The target is a bacterial glyoxalase-like domain-containing protein.

Target sequence: MHRSRLTAIGVDTPAEHHAATTAFWAGALGGTARSDDEGTYTGVSASGVPSVFVQKLGEGAARIHLDIETDDVDAEVARLEALGASRVEQVHSWWVMRDPAGNLFCVVQPQTDDFPAGTTTWD

Starting antibody Fv, numbered sequentially along each chain: VH: QVQLVQSGAEVKKPGSSVKVSCKASGGSVSDYIIHWVRQAPGQGLEWMGIIALADGAPYYNQRFKGRVTITADESTSTAYMELSSLRSEDTAVYYCARLPGSYGDEEYDAVWGQGTLVTVSS VL: DIVMTQTPLSLSVTPGQPASISCRSSQSPVYGFSEYKVHWYLQKPGQSPQLLIYEVSNRASGVPDRFSGSGSGTDFTLKISRVEAEDVGVYYCMQFSEGTWTFGQGTKLEIK

Modelled complex:
């Protein structure tokens, strides 16, 4: 038994577009933007929306990915694999995965301080 | 005004279990997330886990998973922490608390229960 | 595991003088969601902990303005501009990161 929920939407953008993309999404969502110390991730905070962050890509085209947070990464990865997902890469404590169509998503440890409220329980 | 009131002190033998209650009152208690934190005599604070009162969903510090069970009764606004297979090193004051960032509302993030001393001795 | 290291572990201060307590995290937030979940508590003798500072620099309700917090990355500081007799107790930092809440070891503040 473990719990998970959708926690964030990542907007992945080439480094040369990162500032413009951040400004766009902050404006579009009526929110404020704050970068981490390295400037790789910039969170956009707005009322009534899931967490959105703008991530610099080292290479590749602009894309969007979803983050699922869980109290048991291995169990959630296994559950999602049974649904047709595949593993791409383990990064620190989390997994990068693809859905059956190849869309990227991440399975991460809890990133919000109100976890486990509003989660789905899986057996 | 928000309050957390805990059950009284307990003396337990090694190998037994203890269940501490934490009743929340005041404010909008259905949105509470209750943390459990313990403090051994002369030691610092150690986080044990949390529960969301609205849906009874717990989340544990991995160090206590398998020995700790955190439950809630939403109808009485009460959280419970049960620790099994007690050892002498489990002697501590056990606190329930609301911690910062759980809600955007005014004063809930400054609330700790009075603490419950659990003494484990033969 | 994430470790919060406080320095000093004990300090003795003449009333009216400043005090500074440091808290160092073993890791920075992985995603950098810009929001540091670092908080400061005071546990006065015989009492439950009480919140002083939340989210690095925000004073909790009723906390005097002689208390201030700052920091970023892995390094965070609590400052008391003028220590008073009522400030005696043990100060704890606390961090939330990757589903885990972690306390520092505590800093005992005494009046000399």
């Amino acid at each position: 038994m473990h719990r998970s929920r959708l926690t964030a939407i990542g907007v992945d953008t080439p480094a040369e577009h990162h500032a413009a993309t951040t400004a766009f999404w902050a404006g579009a969502l009526g929110g404020t933007a704050r970068s981490d110390d390295e400037g790789t991730y910039t969170g956009v905070s707005a009322s009534g929306v899931p967490s959105v962050f703008v991530q610099k890509l080292g290479e590749g085209a602009a894309r969007i990915h979803l983050d699922i947070e869980t109290d048991d990464v291995d169990a959630e990865v296994a559950r999602l694999e049974a649904l047709g997902a595949s593993r791409v890469e383990q990064v620190h404590s989390w997994w990068v995965m693809r859905d059956p169509a190849g869309n990227l998503f991440c399975v991460v440890q809890p990133q919000t301080d109100d976890f486990p409220a509003g989660t789905t329980t899986w057996d | 005004q928000v309050q957390l009131v805990q059950s009284g002190a307990e003396v337990k033998k090694p190998g037994s279990s203890v269940k501490v209650s934490c009743k929340a009152s005041g404010g909008s208690v259905s949105d509470y997330i209750i943390h459990w934190v313990r403090q051994a005599p002369g030691q610092g604070l150690e986080w044990m886990g949390i529960i969301a009162l609205a849906d009874g969903a717990p989340y544990y510090n991995q160090r206590f998973k398998g020995r700790v069970t955190i439950t809630a009764d939403e109808s009485t606004s009460t959280a419970y922490m049960e620790l099994s297979s007690l050892r002498s090193e489990d002697t501590a004051v056990y606190y329930c608390a609301r911690l910062p960032g759980s809600y955007g509302d005014e004063e809930y993030d400054a609330v700790w229960g009075q603490g419950t001393l659990v003494t484990v001795s033969s | 595991d994430i470790v919060m290291t406080q320095t000093p572990l004990s300090l003795s201060v003449t009333p009216g003088q400043p005090a500074s307590i440091s808290c160092r995290s073993s890791q920075s937030p992985v995603y950098g969601f810009s929001e540091y979940k670092v908080h400061w508590y005071l546990q006065k003798p015989g009492q439950s902990p009480q919140l002083l500072i939340y989210e690095v620099s925000n004073r909790a309700s009723g906390v005097p303005d002689r208390f201030s917090g700052s920091g970023s990355g892995t390094d965070f500081t609590l400052k008391i501009s003028r220590v008073e007799a009522e400030d005696v107790g043990v100060y704890y930092c606390m961090q939330f990161s990757e589903g885990t809440w972690t306390f520092g070891q505590g800093t005992k503040l005494e009046i000399k």

Every structure and binding effect described here is computed rather than measured.

## Step 1

Would ordering heavy aspartate 55 to histidine with light tyrosine 36 to lysine give me a better binder than I have now?

No, a far worse one is predicted. In the parent sequence, heavy Asp55 hydrogen-bonds to the backbone of target Gly118, and light Tyr36 to target Asp37. The variant cannot be placed reliably on the target, so losing these bonds is only a possible cause.

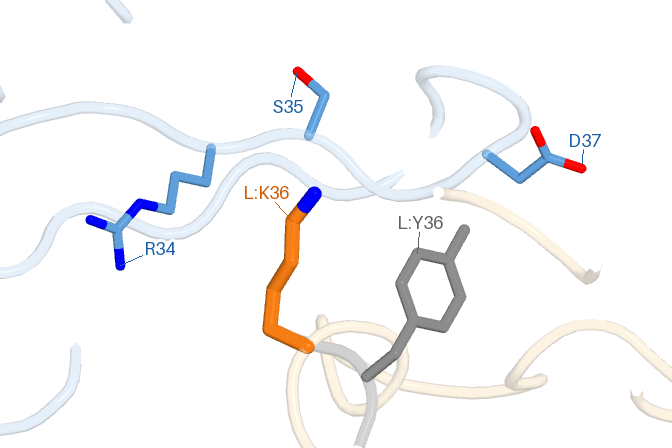
Light tyrosine 36 to lysine, with the old side chain gray, the new one orange, and target Arg34, Ser35 and Asp37 blue. Only one of the repeated predictions is pictured each time, with dashes for its possible hydrogen bonds; the description keeps to bonds found in a majority of the models.

## Step 2

Would heavy proline 58 to valine with light tyrosine 31 to glutamate be considered affinity-maturing?

No, predicted affinity stays about flat, and the parent sequence stands. Heavy position 58 loses its backbone hydrogen bond to target Arg3. Light position 31 trades target Tyr41, Val108 and Gln111 for Phe53, bringing its new negative charge near target Asp67. These contacts do not explain why the pair is tolerated.

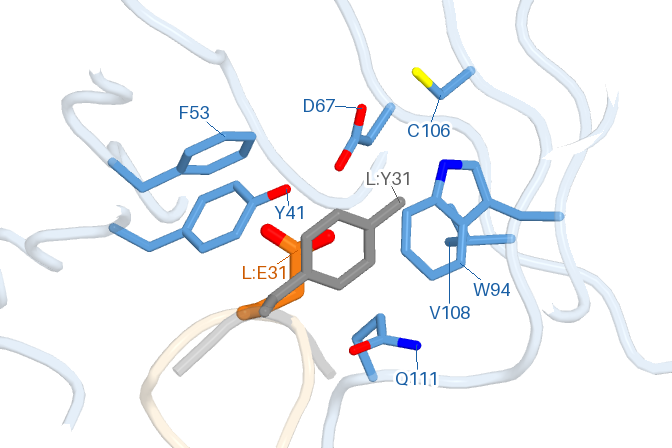
Light tyrosine 31 to glutamate, with target Tyr41, Phe53 and Asp67.

## Step 3

How would you describe the impact on binding of heavy isoleucine 33 to lysine with heavy alanine 57 to isoleucine?

Strongly negative, the prediction says. Heavy Ile33 originally rests against target Asp114, and heavy Ala57 against target Arg3 and Pro116. Longer side chains may not fit, but no dependable model of the complex emerges to check this.

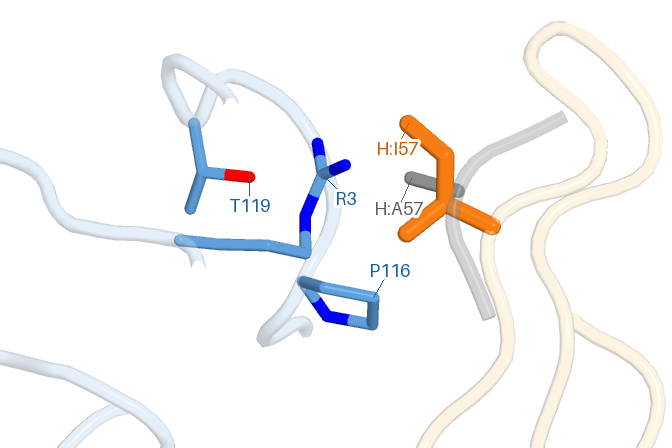
Heavy alanine 57 to isoleucine, with target Arg3 and Pro116.

## Step 4

May I ask whether light glycine 32 to proline with light tyrosine 36 to aspartate is bad news for binding?

No, it's predicted to be good news, and this becomes the parent sequence. Light Gly32 only grazes the target, whereas proline sits against target Tyr41 and Phe53. Light position 36 gives up its hydrogen bond to target Asp37, while heavy Tyr103 gains one to target Asp114. Proline plausibly adds nonpolar contact and stiffens the loop, though neither mutation is tested alone.

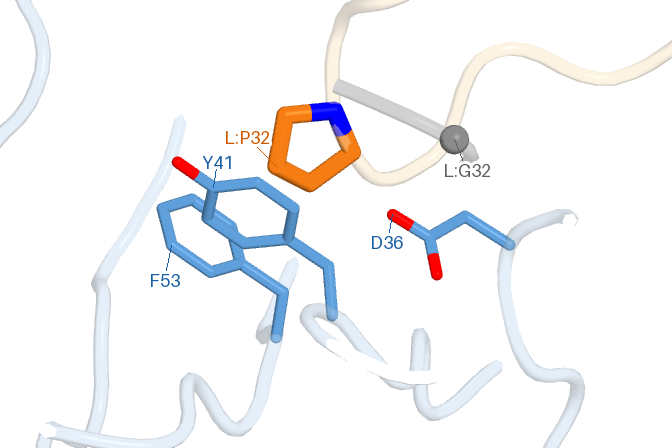
Light glycine 32 to proline, with target Tyr41 and Phe53.

## Step 5

Is light tyrosine 31 to phenylalanine with light proline 32 to glycine likely to make the binder stickier?

No, it is predicted to be less sticky. In the current parent sequence, light Tyr31 hydrogen-bonds to target Asp67, which phenylalanine cannot do without a hydroxyl. Light Gly32 loses target Phe53 and only brushes Tyr41. Either loss could matter.

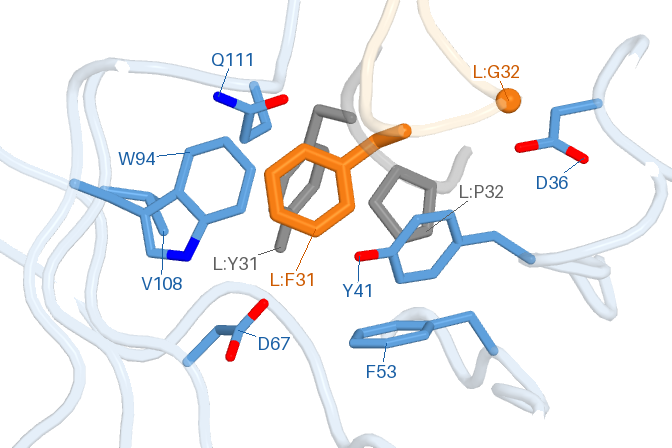
Light tyrosine 31 to phenylalanine and proline 32 to glycine, with target Tyr41, Phe53 and Asp67.

## Step 6

Would ordering light glutamate 35 to isoleucine with light serine 97 to tyrosine give me a better binder?

Yes, a far better one is predicted, and both mutations join the parent sequence. Light Glu35 has no lasting contact, but isoleucine lies against target Ser35 and Asp36. Light Ser34 also gains hydrogen bonds to target Gln111. Replacing a negative charge with a nonpolar group near an aspartate may help. Light position 97 makes no stable target contact before or after, though it could act indirectly.

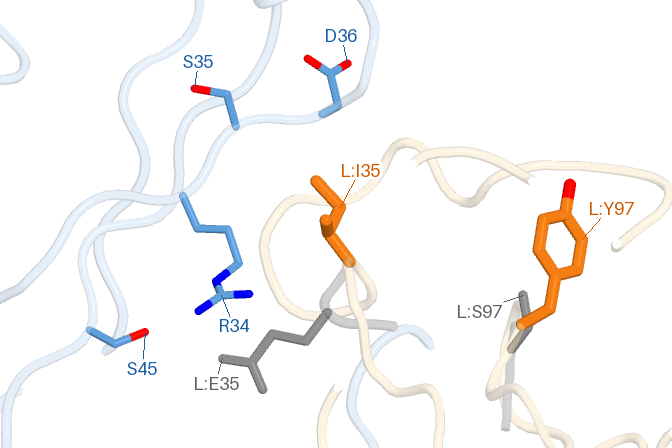
Light glutamate 35 to isoleucine and serine 97 to tyrosine, with target Ser35 and Asp36.

## Step 7

Would heavy tyrosine 59 to alanine with light isoleucine 35 to threonine count as affinity-maturing?

No, it erodes predicted affinity. Heavy Tyr59 spans target Asp71, Pro110, Phe115 and Pro116, of which alanine reaches only Pro116. Light Thr35 lets go of target Ser35 and Asp36. Both smaller side chains probably bury less surface.

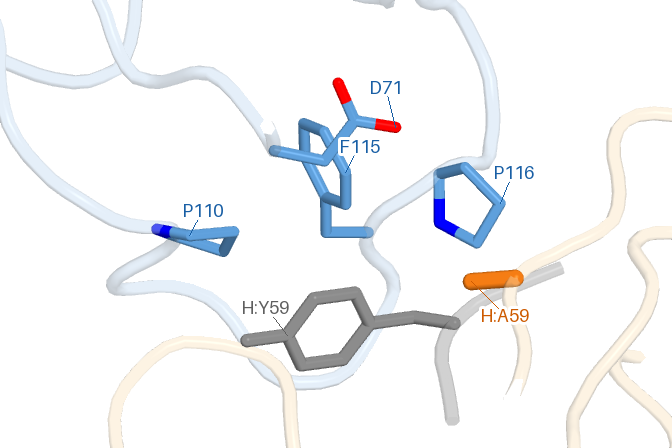
Heavy tyrosine 59 to alanine, with target Asp71, Pro110, Phe115 and Pro116.

## Step 8

What is the impact on binding of light isoleucine 35 to threonine with light phenylalanine 96 to tyrosine?

Negative, as modelled. Light Tyr96 keeps the ring's contacts with target Gln111, Thr112 and Asp113, adding a hydrogen bond to the Thr112 backbone. Light Thr35 again loses isoleucine's packing. Its presence in both this setback and the previous one makes it the likelier cause.

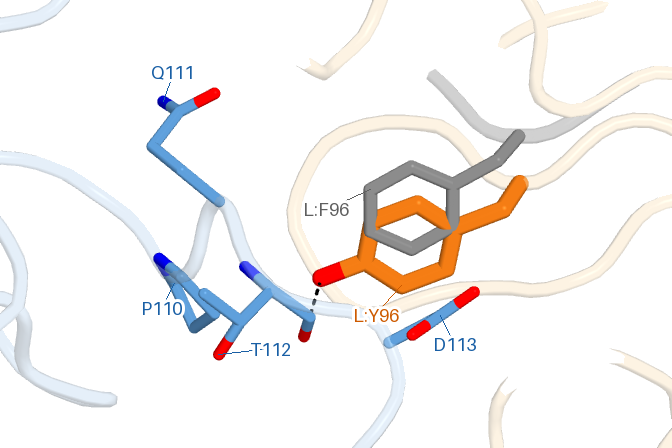
Light phenylalanine 96 to tyrosine, with target Gln111, Thr112 and Asp113.

## Step 9

May I ask whether light tyrosine 31 to asparagine with light proline 32 to tryptophan is bad news for binding?

Yes, very bad news in the prediction. Light Asn31 hydrogen-bonds to target Gln111 but loses Asp67 and Trp94. Light position 32 moves from target Tyr41 and Phe53 to Gly43 and Ser51, and light Phe33 leaves target Phe53 too. The bulky tryptophan may be displacing the loop.

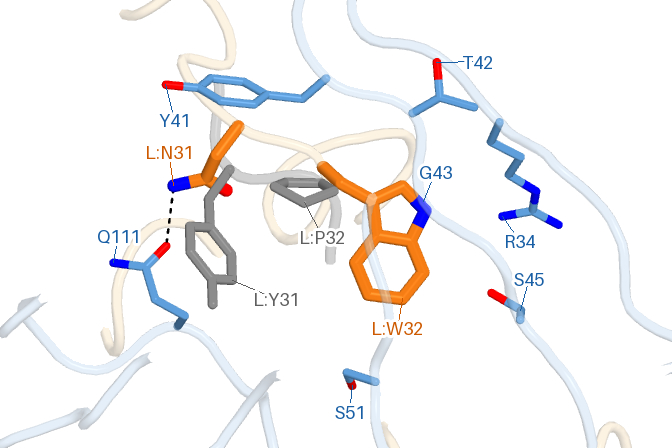
Light tyrosine 31 to asparagine and proline 32 to tryptophan, with target Gly43, Ser51 and Gln111.

## Step 10

Is light serine 34 to isoleucine with light isoleucine 35 to valine likely to make the binder stickier?

No, it is expected to be less sticky. Light Ile34 touches target Gln111 but lacks serine's hydrogen bonds to its backbone and side chain. Light Val35 keeps target Asp36 and exchanges Ser35 for Arg34. The lost bonds seem the greater cost.

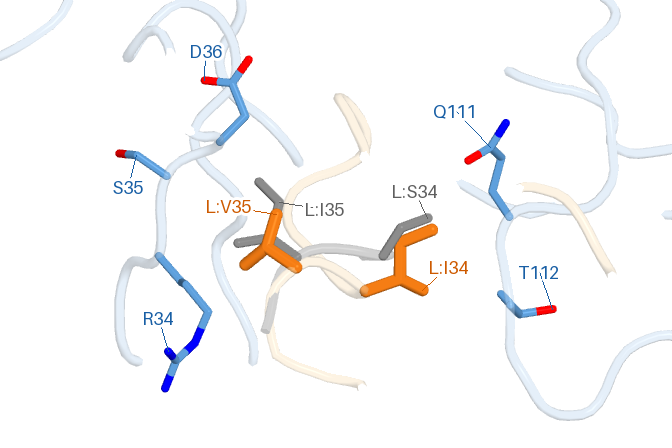
Light serine 34 to isoleucine and isoleucine 35 to valine, with target Arg34, Asp36 and Gln111.

## Step 11

Would ordering heavy alanine 57 to tryptophan with light glutamate 98 to leucine give me a better binder?

No, the computed result is far worse. Heavy Trp57 keeps target Arg3 but trades Pro116 for Thr121. Light Glu98 hydrogen-bonds to target Ser93 and Gln109, which nonpolar leucine merely skims. Excess bulk and lost polar pairing may both contribute.

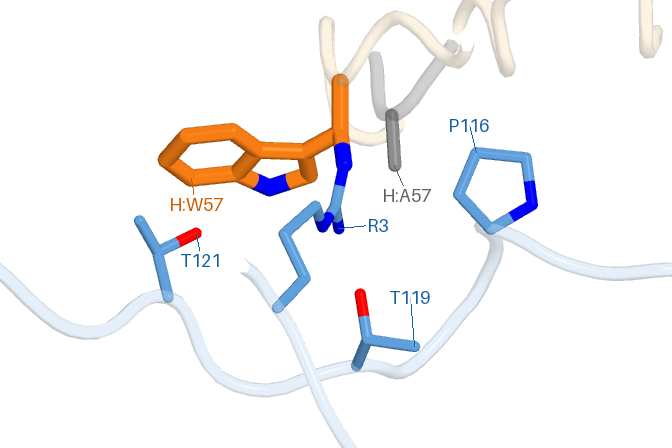
Heavy alanine 57 to tryptophan, with target Arg3, Pro116 and Thr121.

## Step 12

Would light serine 34 to asparagine with light glutamate 98 to leucine be considered affinity-maturing?

No, predicted affinity falls sharply. Light Asn34 retains the hydrogen bond to the backbone of target Gln111 but loses the one to its side chain. Light Leu98 again forfeits the bonds to target Ser93 and Gln109, suggesting that this patch needs a polar partner.

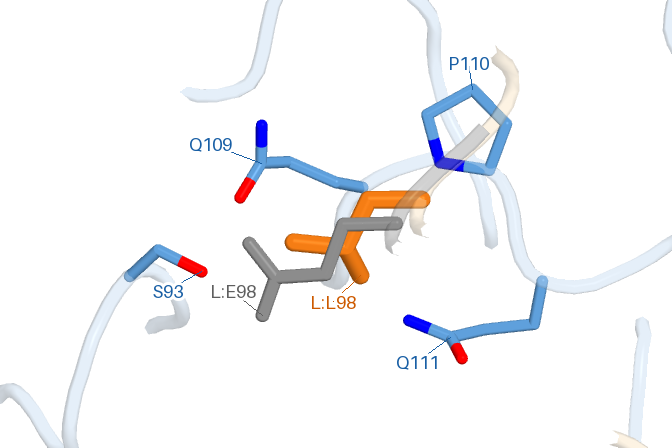
Light glutamate 98 to leucine, with target Ser93 and Gln109.

## Step 13

How would you describe the impact on binding of light proline 32 to serine with light serine 34 to threonine?

Strongly negative, by prediction. Light Ser32 lacks proline's close fit against target Tyr41 and Phe53. Light Thr34 loses its hold on target Gln111 despite keeping a hydroxyl, perhaps because the added methyl group upsets the geometry.

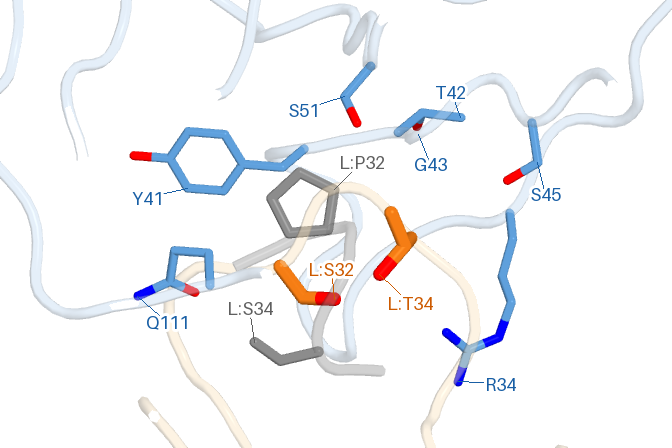
Light proline 32 to serine and serine 34 to threonine, with target Tyr41 and Gln111.

## Step 14

May I ask whether heavy proline 58 to aspartate with light lysine 37 to glycine is bad news for binding?

Yes, it's predicted to be very bad news. Heavy Asp58 turns a glancing contact with target Arg3 into a salt bridge, while light Gly37 loses lysine's salt bridge and packing with target Asp113. The new bridge apparently cannot replace the old.

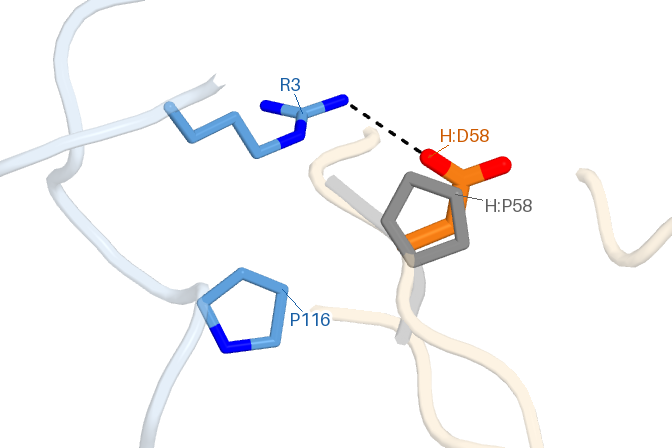
Heavy proline 58 to aspartate, with target Arg3 and Pro116.

## Step 15

Is heavy tyrosine 59 to glutamine with light phenylalanine 96 to threonine likely to make the binder stickier?

No, it is modelled as far less sticky. Heavy Gln59 keeps target Phe115 and Pro116 but loses Asp71 and Pro110. Where light Phe96 covers target Gln111 through Asp113, threonine scarcely reaches Asp113. Both sites seem to suit broad aromatic rings.

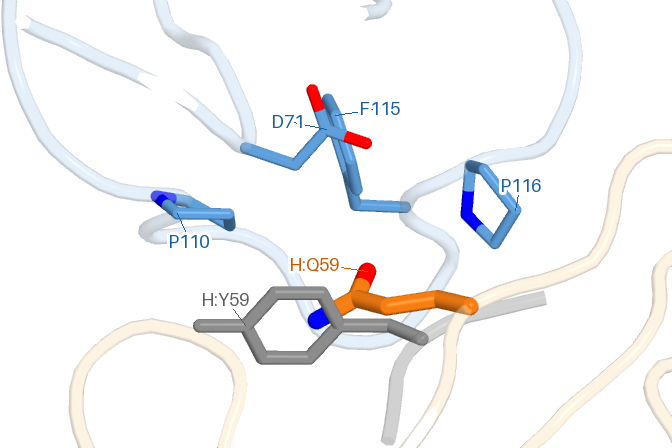
Heavy tyrosine 59 to glutamine, with target Asp71, Pro110, Phe115 and Pro116.

## What this target wants

The best design comes from step 6 and is predicted to bind far better than the start. Its mutations are all in the light chain: glycine 32 to proline, glutamate 35 to isoleucine, tyrosine 36 to aspartate and serine 97 to tyrosine.

Final sequence: VH: QVQLVQSGAEVKKPGSSVKVSCKASGGSVSDYIIHWVRQAPGQGLEWMGIIALADGAPYYNQRFKGRVTITADESTSTAYMELSSLRSEDTAVYYCARLPGSYGDEEYDAVWGQGTLVTVSS VL: DIVMTQTPLSLSVTPGQPASISCRSSQSPVYPFSIDKVHWYLQKPGQSPQLLIYEVSNRASGVPDRFSGSGSGTDFTLKISRVEAEDVGVYYCMQFYEGTWTFGQGTKLEIK

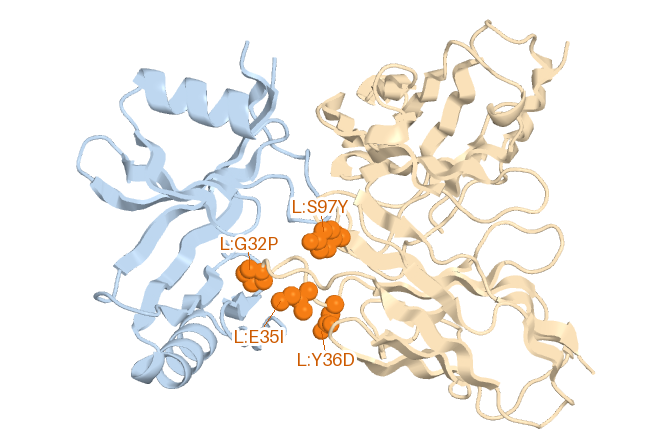
The final complex, with the target pale blue, the binder pale orange and side chains that differ from the start as orange spheres.

Because the mutations come in pairs, preferences at single positions are inferences. In the first light-chain binding loop, the predictions favor rigid Pro32 against target Tyr41 and Phe53, small polar light Ser34 at target Gln111, nonpolar light Ile35 beside target Ser35 and Asp36, and positive light Lys37 at target Asp113. They also favor light Tyr31 bonding to target Asp67, although glutamate is tolerated there in a variant of the starting design.

Elsewhere they favor aromatic rings at heavy 59 and light 96 along the target loop from Pro110 to Pro116, a hydrogen-bonding glutamate at light 98, a small residue at heavy 57 and, less certainly, keeping heavy Ile33 and Asp55. They disfavor shrinking those rings, enlarging light Ser34 or heavy Ala57, replacing light Pro32, and removing the polar side chains at light 37 and 98.